Biochemist: How does a nanobody grip a surface where exposed strand backbone and greasy side chains lie among charged groups? That is the problem posed by our target, a PH domain-containing protein from Neognathae.

The target sequence is: MEKKTILEELLLKKSQQKKKISPINYKKRLFVLTKANLSYYEYDKGKKGSKRGSIEIEKIRCVETVNLEESTPPARQYPFQIVYKGGLLYVYATSEESRERWLAALHKGNTIPLCTKIFK

The starting nanobody is: DVQLVESGGGLVQPGGSLRLSCAASGFTFSDYNTGWFRQAPGKEREFIGAIGGKEYIRFYAVSEWGRFTISRDNSKNTLYLQMNSLRPEDTAVYYCAATLSDRLNRPGAYDYWGQGTLVTVSS

Computed backbone of the complex, before any changes:
Amino acid sequence: MEKKTILEELLLKKSQQKKKISPINYKKRLFVLTKANLSYYEYDKGKKGSKRGSIEIEKIRCVETVNLEESTPPARQYPFQIVYKGGLLYVYATSEESRERWLAALHKGNTIPLCTKIFK
Amino acid sequence: DVQLVESGGGLVQPGGSLRLSCAASGFTFSDYNTGWFRQAPGKEREFIGAIGGKEYIRFYAVSEWGRFTISRDNSKNTLYLQMNSLRPEDTAVYYCAATLSDRLNRPGAYDYWGQGTLVTVSS
């Protein structure tokens, strides 16, 4: 039951910069939300690949929408972030409805608070 | 002419399993998002879950976590619902539906609907 998929969707993920001057990379990942974990996988041409990361829901501190940067291309119009112990995931939903769906599933479905409630 | 035809409903004992199918014709199935809904007597139509057409998405109602699995086969123009651990509360008419909208859990966003198939869960 806890491993059953609640929501899975192919989304764009911002890669972590290894150095200040490195280019920012954006990767498509299949995100899979269960009651226990948020995981993301390689995905290419209709096939789910290897797991690239997994975050226990208990380790997620908060979620929120984020503001667009100037001159944001269409593929990155619906950002949100997931703050967890050990880091941050920047994710780009496919539409406004898609972003609302992920925030609702994380916030209401898994009781993760909104970041504005936590502040600092 | 667009058709969605559900099948696989029937009488099943509590704890049992049932697989519903929805055969689609008259539109480009692979372009549409598809979903399952149900309606018990005297209740509003309830979202069960949806699976995307062009975009990869699979989304379930919170109340159905763990018991139901949606899948589709575009080569057969068919949507499926696997239901396990059935309970009397699952007794309802089950509907498949199709939409180009990304409002997957909203019945009003769906353009095409099947006639429904009855599932009865009773000892």
């Amino acid at each position: 039951m806890e491993k059953k998929t609640i929501l899975e969707e192919l989304l764009l993920k911002k890669s972590q910069q290894k150095k200040k001057i490195s280019p920012i990379n954006y990767k498509k990942r299949l995100f899979v939300l269960t009651k226990a974990n948020l995981s993301y996988y390689e995905y290419d041409k209709g096939k789910k690949g290897s797991k690239r990361g997994s975050i226990e829901i208990e380790k997620i501190r908060c979620v929120e929408t984020v503001n667009l940067e100037e001159s944001t291309p269409p593929a990155r119009q619906y950002p949100f972030q997931i703050v967890y112990k050990g880091g941050l995931l920047y994710v780009y939903a496919t539409s406004e409805e898609s972003r609302e769906r992920w925030l609702a599933a994380l916030h209401k479905g898994n009781t993760i608070p909104l970041c504005t409630k936590i502040f600092k | 002419d667009v058709q969605l035809v559900e099948s696989g409903g029937g009488l099943v004992q509590p704890g049992g399993s049932l697989r519903l199918s929805c055969a689609a014709s008259g539109f480009t199935f692979s372009d549409y998002n598809t979903g399952w809904f149900r309606q018990a007597p005297g209740k509003e139509r309830e979202f069960i879950g949806a699976i995307g057409g062009k975009e990869y998405i699979r989304f379930y109602a919170v109340s159905e976590w763990g018991r139901f699995t949606i899948s589709r086969d575009n080569s057969k123009n068919t949507l499926y619902l696997q239901m396990n651990s059935l309970r009397p509360e699952d007794t309802a008419v089950y509907y498949c539906a199709a939409t180009l909208s990304d409002r997957l859990n909203r019945p009003g966003a769906y353009d095409y609907w099947g006639q429904g198939t009855l599932v009865t869960v009773s000892s």

Structural biologist: All the structures and binding outcomes here are computed predictions, not measurements. Numbering runs sequentially along each chain, without an antibody scheme. Each mutant is compared with the baseline, the best design so far.

Biochemist: The binder's Tyr56, in CDR2, hydrogen-bonds to target Glu8 and lies against Glu8, Leu30 and Tyr43. Does valine in place of Tyr56 make a stronger binder, a weaker one, or no change?

Structural biologist: A stronger one, by prediction, so this becomes the baseline. Valine keeps a backbone hydrogen bond with target Leu10 and touches Leu10 and Tyr43. Its compact, beta-branched shape probably suits this strand pairing.

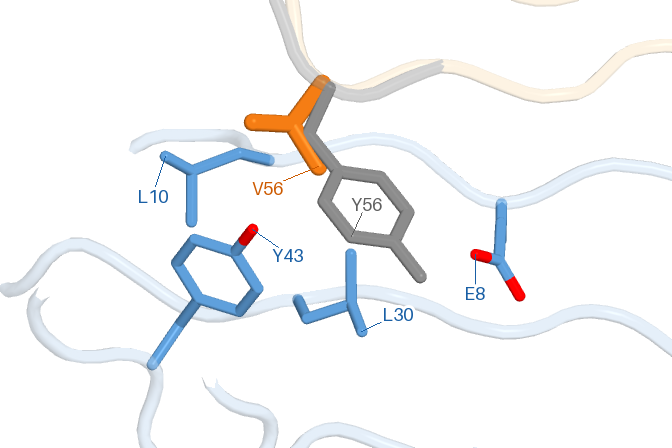
Valine (orange) in place of binder Tyr56 (gray), with target Glu8, Leu10, Leu30 and Tyr43 (blue). These views use one predicted model apiece and draw its polar contacts as dashes; some don't hold up in repeat predictions, and the text doesn't count them.

Biochemist: Binder Ile57 contacts target Leu7, Glu9 and Arg101, while Arg103 in CDR3 meets target Glu97. Does aspartate in place of Ile57, with histidine in place of Arg103, help or harm?

Structural biologist: It harms predicted binding greatly, and no reliable complex emerges. A carboxylate beside target Leu7 and Glu9 seems unfavorable, but either substitution could be responsible.

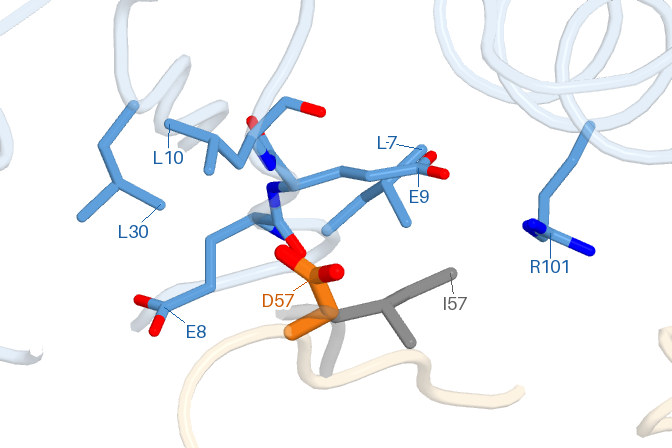
Aspartate in place of Ile57, overlaid on the baseline pose near target Leu7, Glu9 and Arg101.

Biochemist: Asp102 in CDR3 hydrogen-bonds to target Ser95 and rests against Glu97. Would glycine in place of Asp102 mature affinity?

Structural biologist: No, it erodes predicted affinity. Only a backbone hydrogen bond to target Arg101 remains, suggesting that the lost side-chain contacts matter.

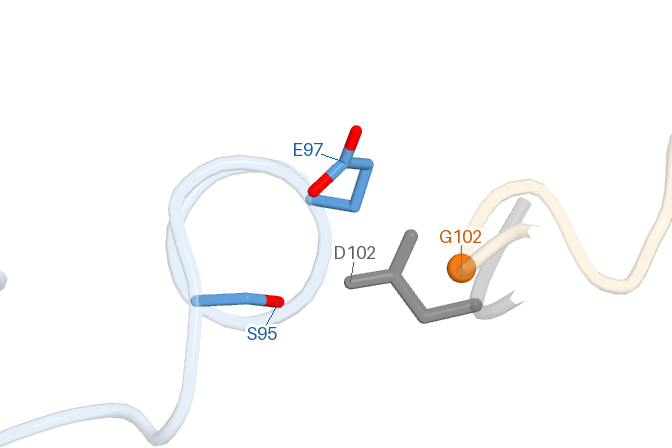
Glycine in place of Asp102, with target Ser95 and Glu97.

Biochemist: Binder Val56 touches target Leu10 and Tyr43. Would a mutant with phenylalanine in place of Val56 bind less well?

Structural biologist: Yes, far less well in the prediction, with no dependable placement. The ring may fit poorly, and it lacks the hydroxyl that lets tyrosine bond to target Glu8.

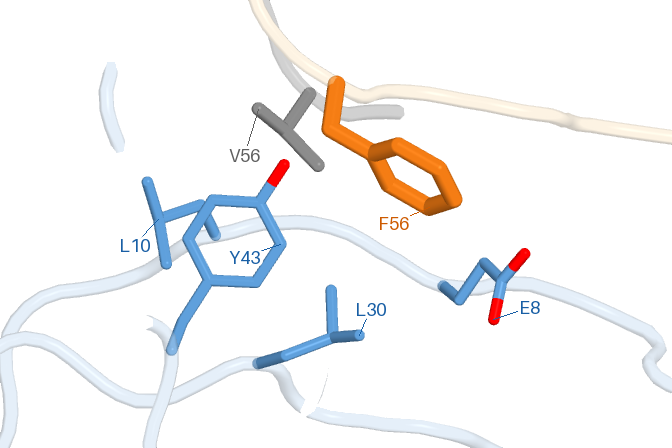
Phenylalanine in place of Val56, with target Glu8, Leu10, Leu30 and Tyr43.

Biochemist: At that same spot, how would you classify arginine in place of Val56: stronger, weaker or unchanged?

Structural biologist: Much weaker, as modelled. The backbone bond survives, but the packing against target Leu10 and Tyr43 goes, and a new salt bridge between binder Asp102 and target Arg101 does not compensate. This patch apparently prefers a compact, nonpolar partner.

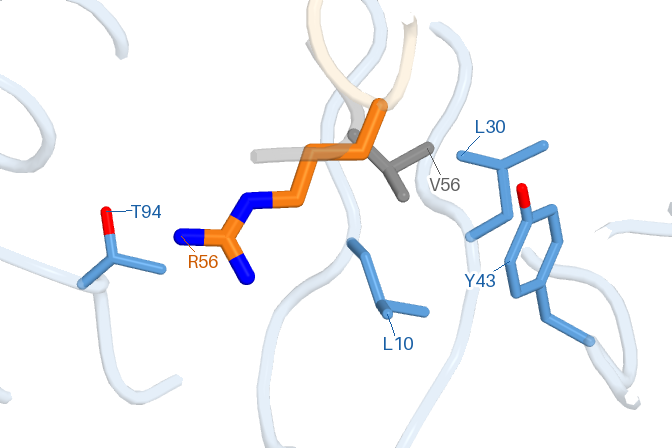
Arginine in place of Val56, with target Leu10, Leu30, Tyr43 and Thr94.

Biochemist: Arg58 in CDR2 pairs backbones with target Glu8 and also leans on it. Is phenylalanine in place of Arg58 helpful or harmful?

Structural biologist: Very harmful to computed binding, leaving the docking uncertain. A neutral ring is presumably a poor companion for an acidic side chain.

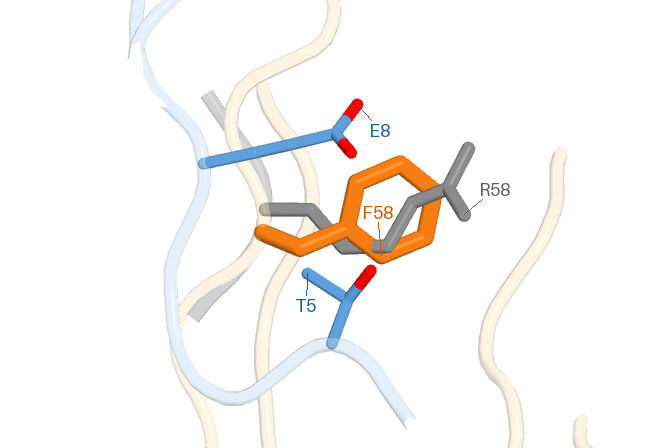
Phenylalanine in place of Arg58, overlaid on the baseline pose near target Thr5 and Glu8.

Biochemist: Would lysine in place of Arg58, facing that same glutamate, count as affinity maturation?

Structural biologist: No, expected affinity falls. Lysine keeps the backbone bond but loses the packing against target Glu8. Positive charge alone seems insufficient, and arginine's reach and flat guanidinium may matter.

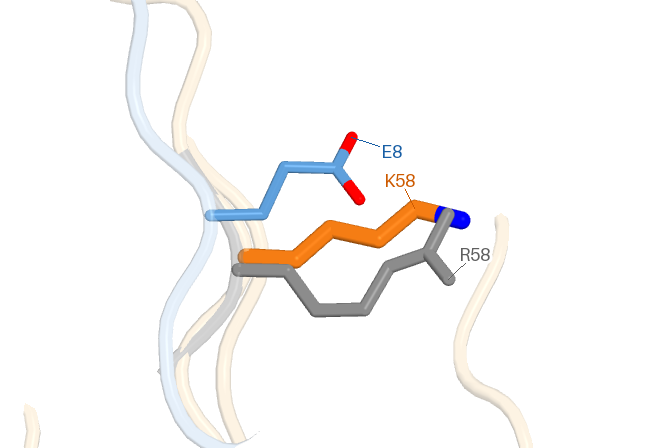
Lysine in place of Arg58, with target Glu8.

Biochemist: Glu55 in CDR2 only grazes target Thr94. Would valine in place of Glu55 weaken binding?

Structural biologist: No, the mutant is predicted to bind better and becomes the baseline. Valine makes no persistent contact with the target, so the contacts don't explain the gain.

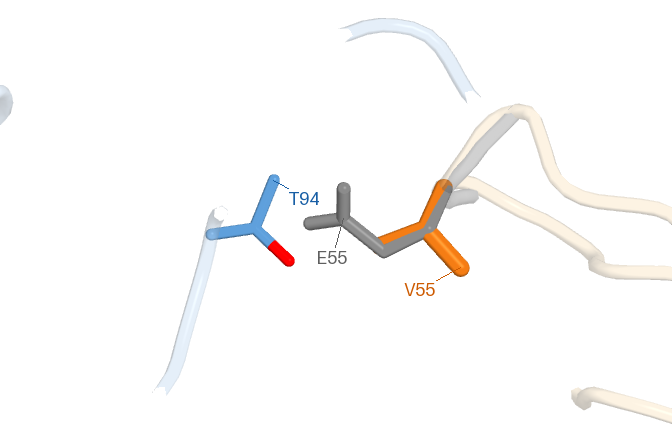
Valine in place of Glu55, with target Thr94.

Biochemist: Phe59 in CDR2 sits against target Leu7 and Arg101. With leucine in place of Phe59, is binding stronger, weaker or unchanged?

Structural biologist: Essentially unchanged in the model, so phenylalanine stays. Leucine reaches the same partners, suggesting that aromaticity is dispensable. Elsewhere, binder Tyr60 loses its packing against target Ile6, and binder Asp102 approaches the like-charged target Glu97.

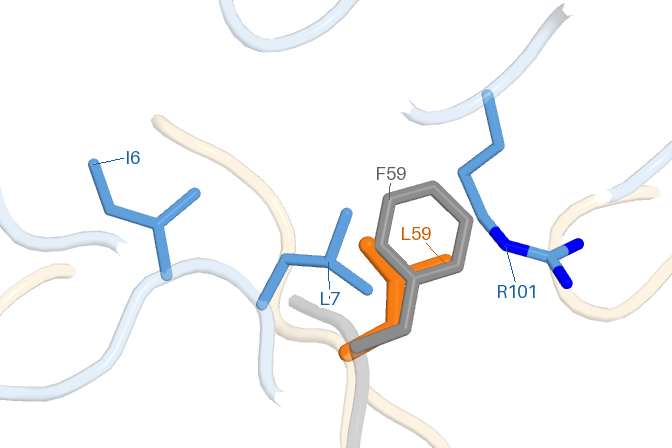
Leucine in place of Phe59, with target Ile6, Leu7 and Arg101.

Biochemist: In CDR3, Leu104 and Asn105 just brush target Arg101 and Glu97, respectively. Tell me plainly whether isoleucine in place of both helps or harms.

Structural biologist: It harms predicted binding. Binder Ile104 now presses against target Arg101, and binder Phe59 gains contact with target Ile6, while the binder's Ile105 finds no steady partner. That doesn't explain the loss or single out either substitution.

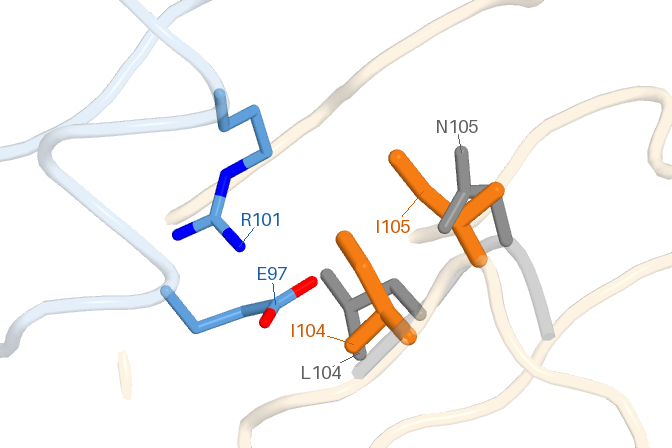
Isoleucines in place of Leu104 and Asn105, with target Glu97 and Arg101.

Biochemist: Binder Ile57 spans target Leu7, Glu9 and Arg101, and binder Leu104 skims that arginine. Would valine in place of Ile57, with methionine in place of Leu104, mature affinity?

Structural biologist: Yes, computed affinity improves, and both join the baseline. Valine retains only target Glu9, methionine hardly reaches target Arg101, and binder Asp102 loses its backbone bond to that arginine. These contacts leave the gain unexplained, and neither substitution can take sole credit.

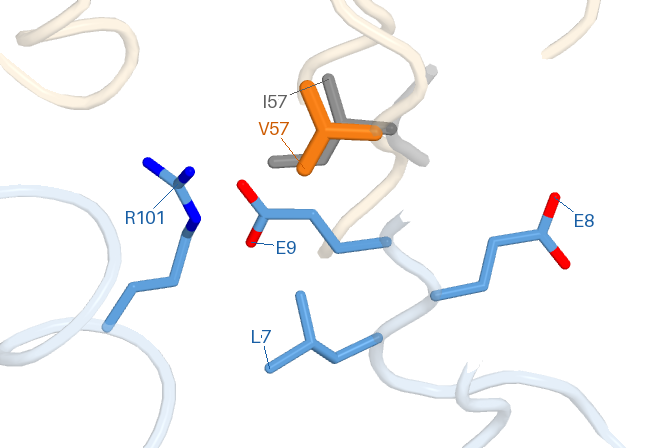
Valine in place of Ile57, with target Leu7, Glu8, Glu9 and Arg101.

Biochemist: Thr34 in CDR1 has no lasting target contact, and binder Asn105 grazes target Glu97. Would methionine in place of Thr34, with aspartate in place of Asn105, bind less well?

Structural biologist: No, about as well by prediction, so neither is kept. Methionine also finds no regular partner, while aspartate sits near the negative charge of target Glu97. Both positions may be peripheral.

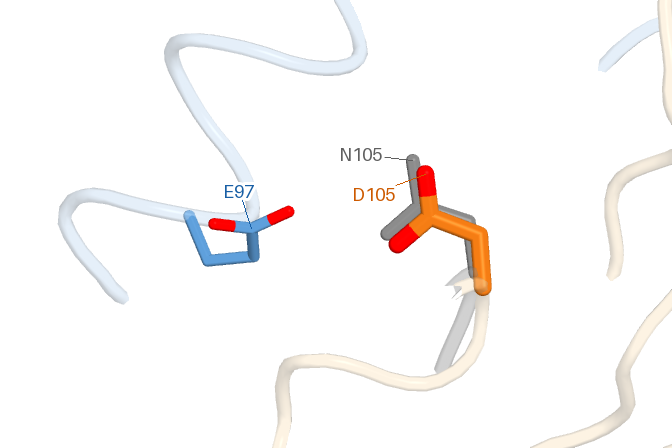
Aspartate in place of Asn105, with target Glu97.

Biochemist: Binder Phe59 covers target Leu7 and Arg101, and binder Asp102 engages target Ser95 and Glu97. Where does arginine in place of Phe59, with glutamate in place of Asp102, belong: stronger, weaker or unchanged?

Structural biologist: Far weaker in the prediction, without a convincing bound arrangement. Arginine might repel target Arg101, or glutamate might overreach Ser95, but this pair cannot separate those possibilities.

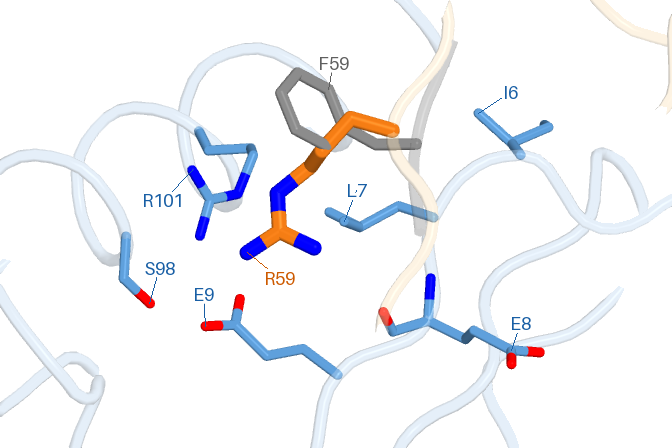
Arginine in place of Phe59, overlaid on the baseline pose near target Ile6, Leu7 and Arg101.

Biochemist: Does serine in place of Phe59 alone, over target Leu7 and Arg101, help or harm?

Structural biologist: It harms modelled binding severely. Serine scarcely reaches target Ile6, Leu7 and Arg101. Binder Arg103 gains a salt bridge with target Glu97, but the lost hydrophobic cover probably outweighs it.

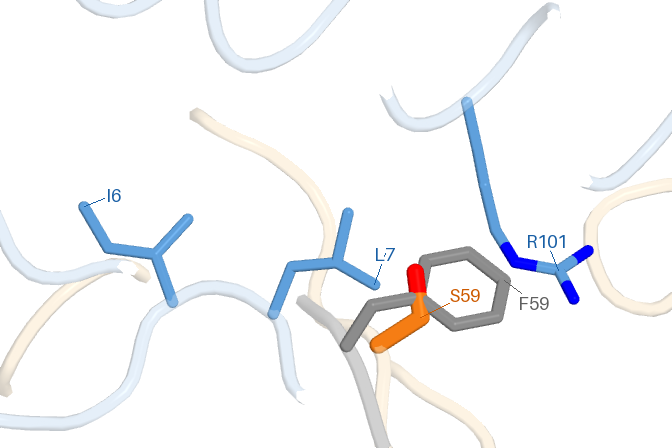
Serine in place of Phe59, with target Ile6, Leu7 and Arg101.

Biochemist: Binder Met104 makes only glancing contact with target Arg101. Is glutamate in place of Met104 an affinity-maturing change?

Structural biologist: No, predicted affinity drops sharply, and the binder's position becomes uncertain. So light a contact hardly explains this, though the added charge might disturb CDR3 or repel target Glu97.

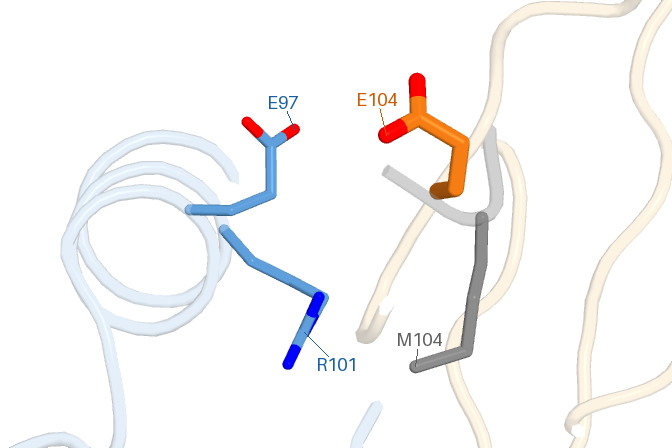
Glutamate in place of Met104, overlaid on the baseline pose near target Glu97 and Arg101.

Biochemist: Binder Asp102 still bonds to target Ser95 and touches Glu97. Would tyrosine in place of Asp102 bind less well than the baseline?

Structural biologist: Yes, less well, as computed. Tyrosine lies against both residues but loses the hydrogen bond. Since glycine loses it too, that bond probably matters more than bulk.

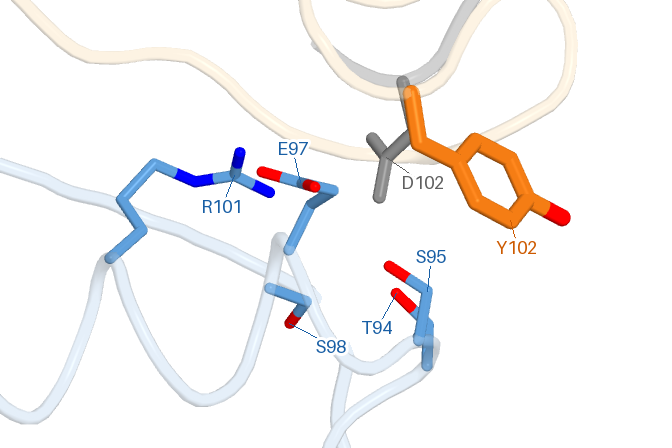
Tyrosine in place of Asp102, with target Ser95, Glu97 and their neighbors.

Biochemist: Binder Val56 nestles against target Leu10 and Tyr43. Does leucine in place of Val56 give stronger, weaker or unchanged binding?

Structural biologist: Weaker predicted binding. Leucine keeps those contacts and the backbone bond, and adds target Leu30. Valine's beta branching may favor the strand shape enough to outweigh extra contact.

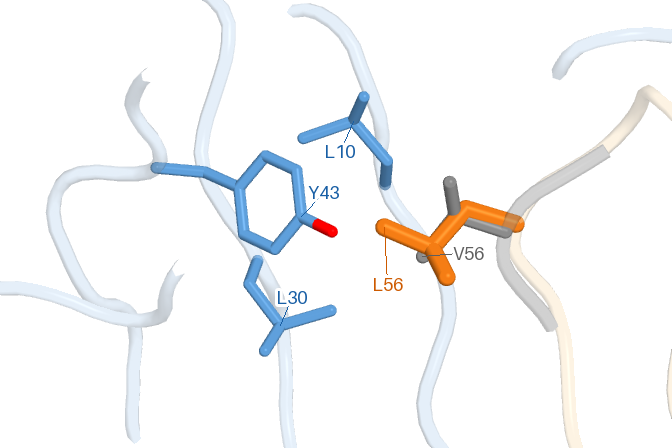
Leucine in place of Val56, with target Leu10, Leu30 and Tyr43.

Biochemist: Which design comes out best overall?

Structural biologist: The one with valines in place of Glu55, Tyr56 and Ile57, and methionine in place of Leu104. It is predicted to bind far better than the start, with a confidently modelled interface.

Its sequence is: DVQLVESGGGLVQPGGSLRLSCAASGFTFSDYNTGWFRQAPGKEREFIGAIGGKVVVRFYAVSEWGRFTISRDNSKNTLYLQMNSLRPEDTAVYYCAATLSDRMNRPGAYDYWGQGTLVTVSS

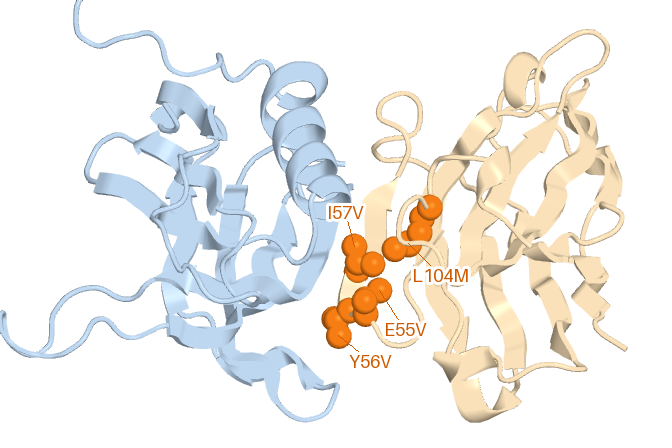
The final complex, with the target pale blue, the binder pale orange and side chains differing from the start as orange spheres.

Biochemist: So what does this target want from a binder?

Structural biologist: The predictions favor backbone pairing along its strand, with binder Val56, Arg58 and Tyr60 bonding to target Leu10, Glu8 and Ile6, respectively. The framework extends the interface: its Trp65 lies against target Ile6, Lys35 and Gly109, and its Phe68 and Thr69 hydrogen-bond to target Lys4.

For binder side chains, they favor compact valine at 56, arginine at 58 for a salt bridge with target Glu8, and a sizeable hydrophobe, phenylalanine or leucine, at 59. Valine is preferred to glutamate at 55, and valine at 57 does well alongside methionine at 104. In CDR3, they favor aspartate at 102 bonding to target Ser95, while binder Arg103 rests against target Glu97.

They argue against larger residues at 56, lysine or phenylalanine at 58, serine at 59, glycine or tyrosine at 102, and glutamate at 104.